Side-chain replacements in a minibinder against a YecA family protein

The surface covered by the binder was a stretch of helices and an adjoining loop on the target, a YecA family protein from Alteromonadaceae. All structures and binding outcomes described here came from computational prediction, and none was measured.

Target sequence: MSDVTLPDYDDFDFLLQNNKLPCSASEVHGILCGSICGGMSEASREWLSIVRDFCLDGESVPEDVVSAMINLYKATFEQLKDGQLAFQIYLPEDDVSLTERAETLIEWLNGFLSSIGVQSVNLQAADEEIREAFQDLVAISKMDTELEETEENFQSFEEIVEYIRITAILCFGEFGDALPEDLPNKPTLH

Starting binder, 65 residues: MVTYADYEKSGMTAREFVLELIRRYDRGEGVTRTEVLVVLSRAIDHADEDEAEELQAILNEFLRR

Structure prediction before any mutation:
Amino acid sequence: MSDVTLPDYDDFDFLLQNNKLPCSASEVHGILCGSICGGMSEASREWLSIVRDFCLDGESVPEDVVSAMINLYKATFEQLKDGQLAFQIYLPEDDVSLTERAETLIEWLNGFLSSIGVQSVNLQAADEEIREAFQDLVAISKMDTELEETEENFQSFEEIVEYIRITAILCFGEFGDALPEDLPNKPTLH
Amino acid sequence: MVTYADYEKSGMTAREFVLELIRRYDRGEGVTRTEVLVVLSRAIDHADEDEAEELQAILNEFLRR
Repeated sequence: MSDVTLPDYDDFDFLLQNNKLPCSASEVHGILCGSICGGMSEASREWLSIVRDFCLDGESVPEDVVSAMINLYKATFEQLKDGQLAFQIYLPEDDVSLTERAETLIEWLNGFLSSIGVQSVNLQAADEEIREAFQDLVAISKMDTELEETEENFQSFEEIVEYIRITAILCFGEFGDALPEDLPNKPTLH
Repeated sequence: MVTYADYEKSGMTAREFVLELIRRYDRGEGVTRTEVLVVLSRAIDHADEDEAEELQAILNEFLRR
């Protein structure tokens, strides 16, 4: 099981707020994940321009924020590369309202969908399951986030988060930039 | 779509439910890889130590498919 953990959500989100950047930690993480799951390499920094264009209105990113984003990118890549489903979606803790958690999940989703779209992945050639999952993610991104705090809604929210998480992992398997390996029975990669 | 809630209402053990899902997946009977992984992952999170170990072994084997 992977030992890689993401930097603390609140610390990263606070860093963004302190630098007056108009994005949430979840939105940034979504953009990074969409880049990775769409084939961007572990060493790449091309995701930085996507972050600027999609959620920072083209504003430059302060150096200490860039460093934090690089650390987040590398940790995220490591989690997705781990074959044991270690990847976790970057969301605030459950001490905030369910509505707020749902809103940040939508921010994550919008970042993910925008970024993976930039990677120009070939959805027409992808497994039908992947194509259907993308349709589901688009529908989820448009859901009403005003949720009563009932046990049913908490369970439904957890199911939606898990569905998105697994979908991202499967997208990485389909389109991601896995390092080449010489294995006796390894299939040909894309 | 088969969900963790479907398992909870089934009256089956997590092991029984997950193994049936995997059988349907292997036979192309309308169960997706995503559905198996979501149910398995949530079942592991809710299981006691002994059951979680058993379910983890099932997950590890499924991931090799």

Each design was made from the best one so far, called the reference, and compared with it. Replacements always refer to the binder. The starting sequence served as the first reference and could not be placed on the target with confidence.

T32N+L37Y was scored as a predicted loss. It put an amide in the loop before binder helix 3 and an aromatic ring in the helix itself. Neither this design nor the reference had a reliable pose, so no contact could explain the difference.

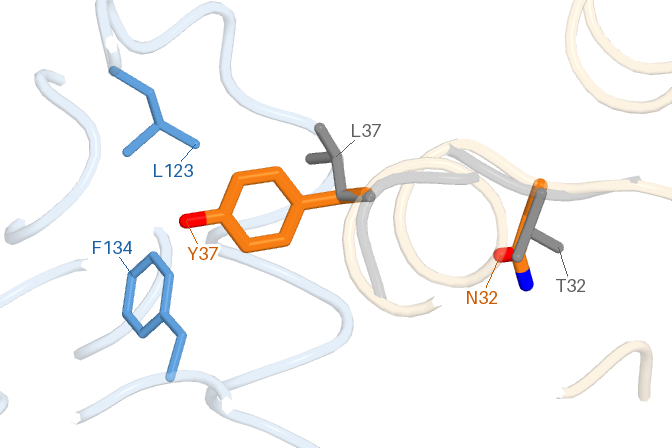
T32N+L37Y near target L123 and F134, with the old binder laid onto the new pose; in the close-ups, old side chains are gray, new ones orange and target residues blue. Dashes in these pictures mark polar contacts in a single prediction; some don't hold up in repeat predictions, and the text doesn't count them.

Y4N+L63Y weakened predicted binding. Helix 1 lost an aromatic side chain and helix 4 gained one, but the binder's position remained uncertain.

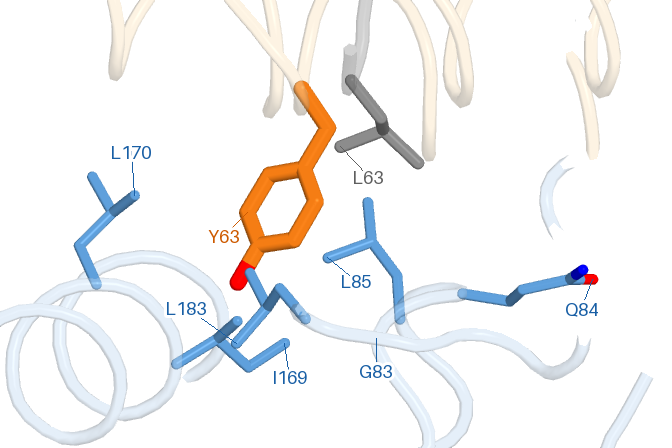
L63Y with target G83, Q84, L85, I169 and L170.

The S41E+L63A form was predicted to perform worse than the reference. It added a negative charge to helix 3 and shortened a hydrophobic side chain in helix 4, again without yielding a trustworthy complex.

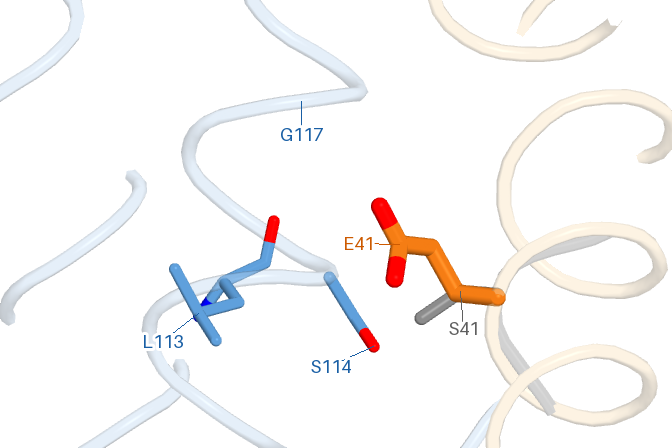
S41E near target L113, S114 and G117, with the old binder laid onto the new pose.

With V38A, the binder was expected to hold the target more loosely. This isolated replacement suggested that valine's extra bulk in helix 3 was useful, although no dependable pose showed why.

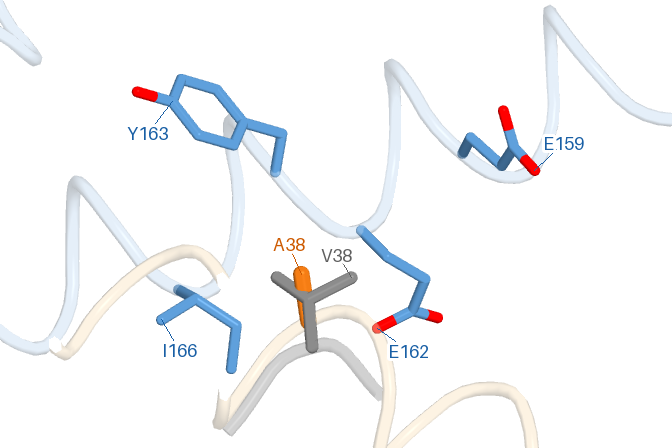
V38A with target E159, E162, Y163 and I166.

R33N+R42H produced weaker computed binding. Two helix 3 arginines gave way to shorter polar residues, and the docking stayed unresolved.

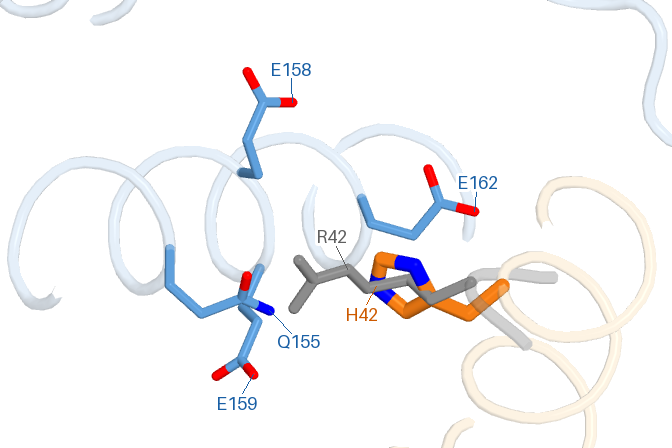
R42H with target Q155, E158, E159 and E162.

Introducing R42N+L63H decreased predicted affinity. These polar replacements in helices 3 and 4 also left no interpretable contacts, and the starting sequence remained the reference.

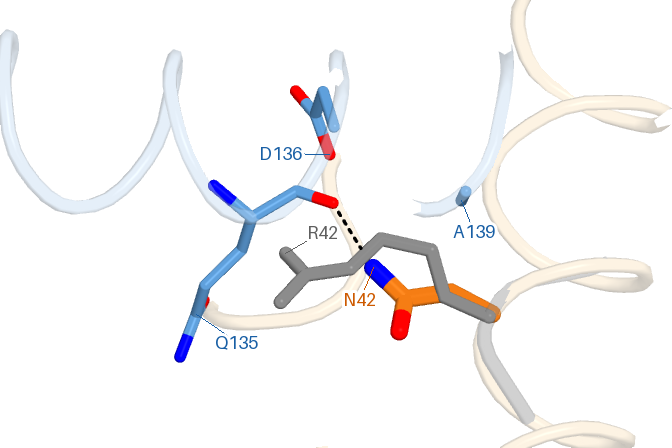
R42N near target Q135, D136 and A139, with the old binder laid onto the new pose.

E8K+R33K was scored as a predicted gain and became the reference. The binder now had a defined pose, in which K33, in helix 3, made a backbone hydrogen bond to target E129, lay against L170, L189 and H190, and hydrogen-bonded to the H190 backbone. K8, in helix 1, had no persistent partner. Reversing its charge may have suited this acidic target, but the two replacements could not be credited separately.

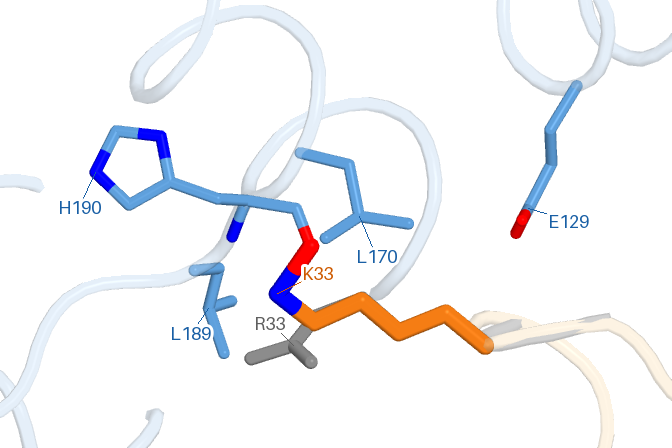
R33K with target E129, L170, L189 and H190.

Y4A+T34V greatly weakened predicted binding. In the reference, Y4 made a backbone hydrogen bond to target E159, while T34, in helix 3, bonded to E129 through both backbone and side chain and rested against Y163. The replacements removed a ring and a threonine hydroxyl, and the pose became unreliable. Either could have been responsible.

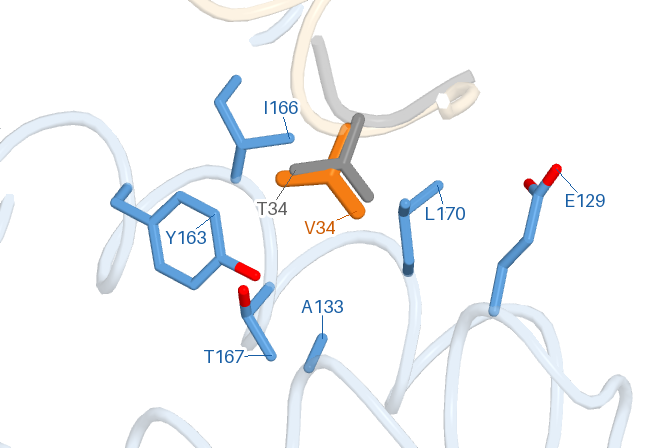
T34V with target E129, A133, Y163, I166, T167 and L170.

The M1A+H46N form was predicted to perform far worse than the reference. The N-terminal M1 had lain against target Y163, and H46, in helix 3, had only grazed E158. With both shortened, the binder lost its defined placement. Methionine against the aromatic ring looked the more substantial contact, but it was not tested alone.

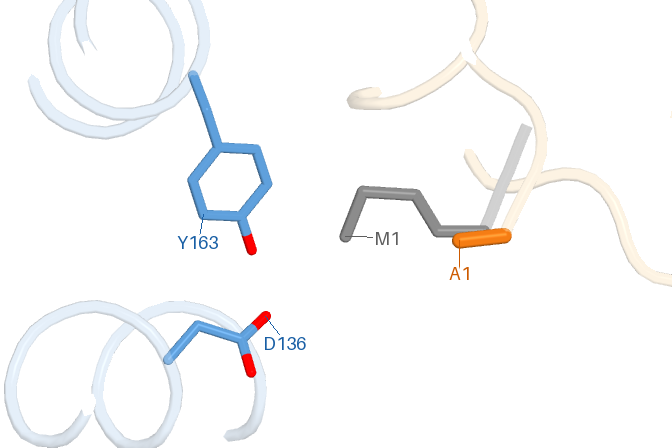
M1A with target D136 and Y163.

With S41N, the binder was expected to hold the target far more loosely. The helix 3 serine had hydrogen-bonded to target E162 and R165, whereas asparagine gave no credible pose. Since asparagine can also form hydrogen bonds, the site probably required the small size and geometry of serine.

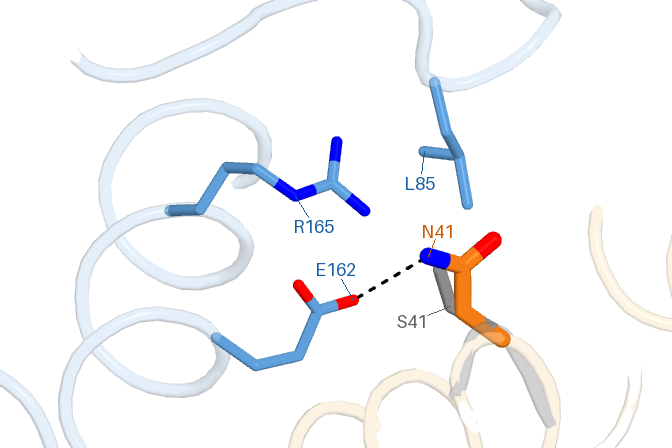
S41N with target L85, E162 and R165.

R42M produced much tighter computed binding and was carried forward. The helix 3 arginine had formed salt bridges with target E158 and E159 and a hydrogen bond with Q155, while lying against E158, E159 and E162. Methionine gave up the polar bonds and kept the packing against all three glutamates. A flexible nonpolar chain may have covered their aliphatic portions without the cost of desolvating a charge. The earlier histidine and asparagine, although tried only in pairs and without a reliable pose, were consistent with this reading.

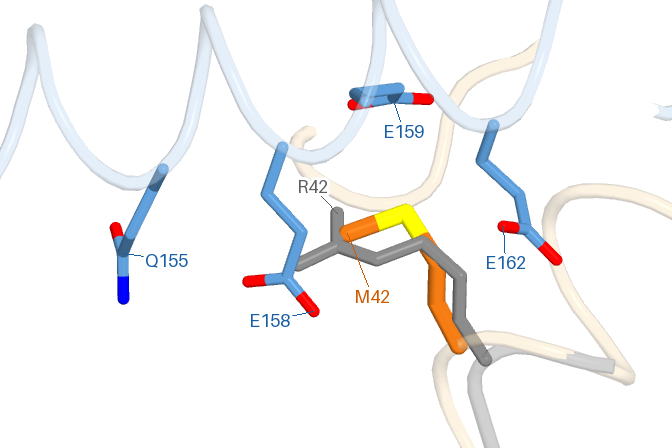
R42M with target Q155, E158, E159 and E162.

Introducing L59E+N60D into helix 4 decreased predicted affinity. L59 had packed against L85 in the target loop, which E59 only brushed, and the faint contact of N60 with Q84 disappeared with aspartate. Lost leucine packing was a plausible cause, as was extra negative charge near an acidic protein.

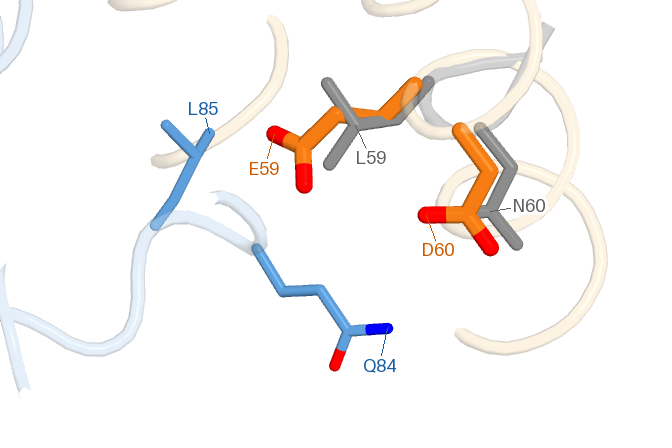
L59E+N60D with target Q84 and L85.

Y4Q+K33M was scored as a large predicted loss. The backbone hydrogen bonds from these positions to target E159 and E129 survived, and Q4 also packed against E159. However, M33 lacked the lysine's contact with L170, and binder T3 no longer rested on E159. Backbone bonds alone were apparently insufficient, though the loss could not be divided between the two replacements.

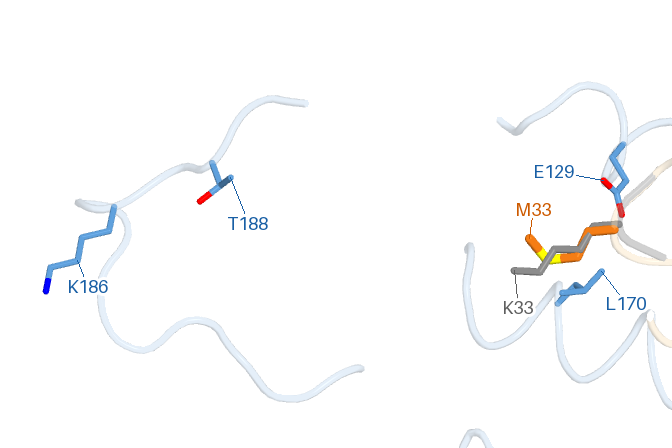
K33M with target E129, L170, K186 and T188.

K33R+T34A strengthened predicted binding and became the reference. R33 kept the lysine's backbone bond to target E129 and its contact with L170, so the pose did not depend on lysine there. A34 retained its backbone bond to E129 but lost the threonine's side-chain bond and its packing against Y163 and I166. The contacts therefore did not explain the gain. They did show that the hydroxyl was dispensable here, making its removal a less likely explanation for the Y4A+T34V result.

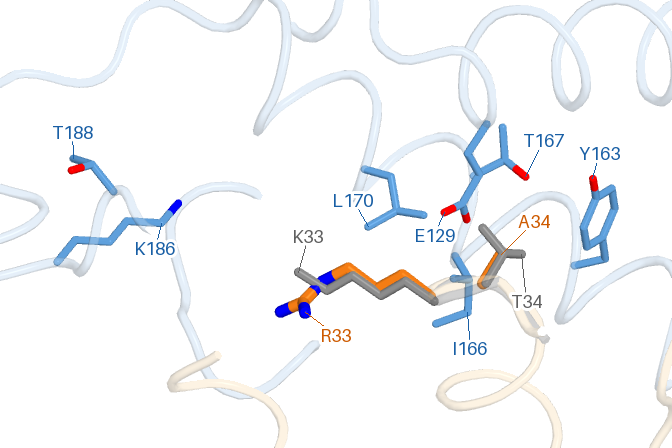
K33R+T34A with target E129, Y163, I166, T167 and L170.

The Y25R+D45R form was predicted to perform better than the reference and replaced it. Y25, in helix 2, had no lasting contact, whereas R25 formed a salt bridge with target E129. D45, in helix 3, had sat close to the like charges of E158 and E162, and R45 formed salt bridges with both. Binder S41 also gained packing against E162. Improved charge matching probably outweighed the proximity of R45 to target R165 and the loss of the A34 backbone bond, although neither arginine was tested alone.

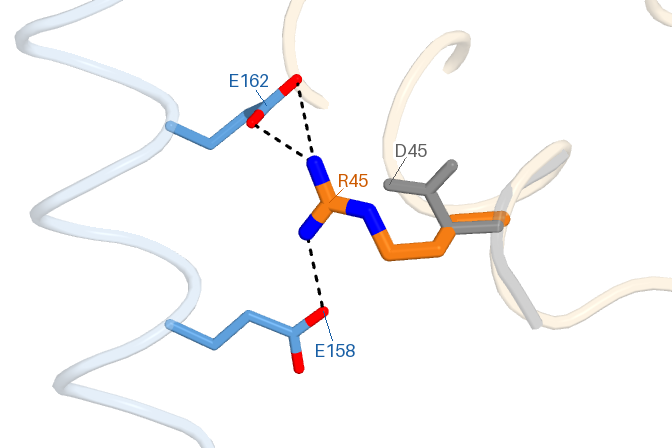
D45R with target E158 and E162.

With R33V+V38R, the binder was expected to hold the target far more loosely, and its pose became uncertain. R33 had engaged target E129 and L170, and V38 had nestled against E162, Y163 and I166. Valine may have been too short at position 33, or arginine too large and polar at position 38. Together with V38A, this suggested that position 38 suited a medium-sized hydrophobic residue.

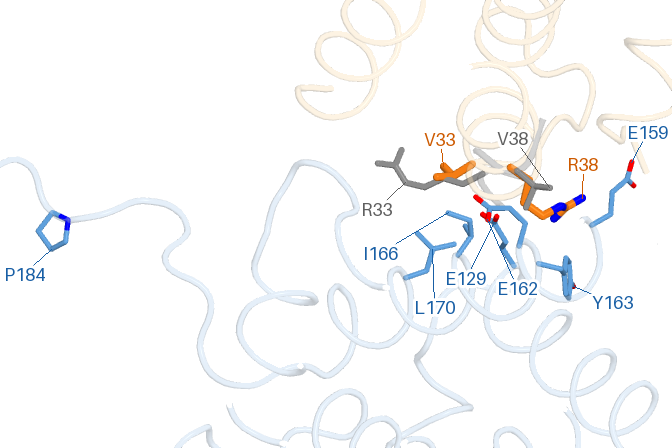
R33V+V38R with target E129, E159, E162, Y163, I166 and L170.

K8S produced essentially unaltered computed binding and was not kept. K8 had made only a glancing contact with target Q155, and S8 made none consistently. A positive charge thus seemed unnecessary here, though a return to glutamate was not tested.

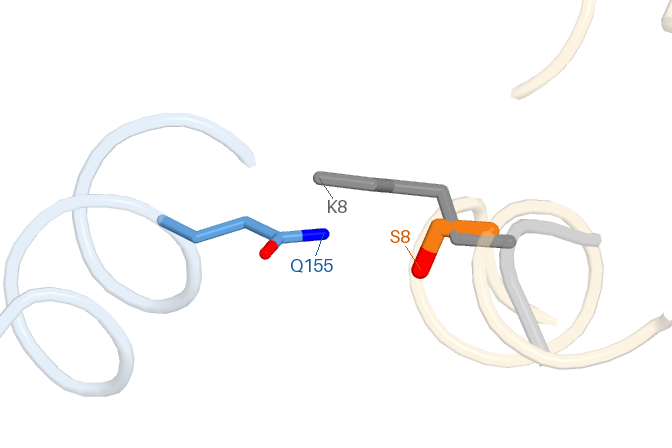
K8S with target Q155.

The best design overall carried E8K+Y25R+T34A+R42M+D45R, with position 33 restored to its original arginine. It had a confidently modelled interface and was predicted to bind far better than the starting sequence.

Final binder: MVTYADYKKSGMTAREFVLELIRRRDRGEGVTRAEVLVVLSMAIRHADEDEAEELQAILNEFLRR

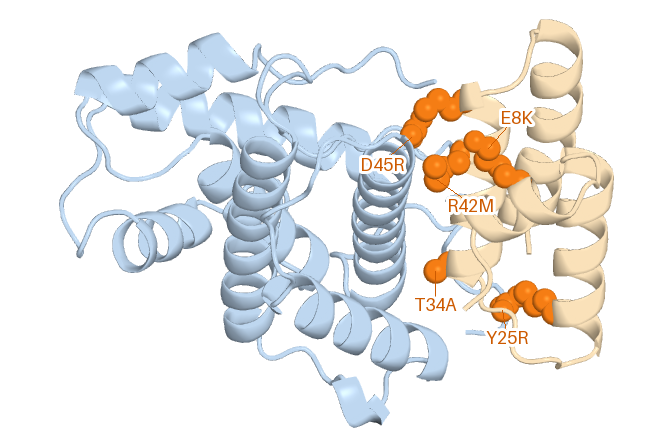
The whole final complex, with the target pale blue, the binder pale orange and side chains that differ from the start shown as orange spheres.

The predictions favored an interface carried by binder helix 3, with hydrophobic packing flanked by positive charge. The firmest preferences, each from a single replacement, were methionine at 42 against target E158, E159 and E162, a small serine at 41 bonding to E162 and R165, and valine at 38, which sat against Y163 and I166 beside binder L37. Paired replacements supported arginines at 25 and 45, facing E129 and E158/E162 respectively, and a long basic residue at 33 reaching L170, while alanine sufficed at 34. At the edges, the preferred designs kept M1 against target Y163, residues 3 to 5 along E159, H46 bonded to E158, and L59 and L63 against L85.

The predictions argued against enlarging position 41, shrinking or charging position 38, and placing acids at 45 or near the target loop. They also cautioned against pairing every target glutamate with a positive charge, since at position 42 nonpolar packing was favored over salt bridges.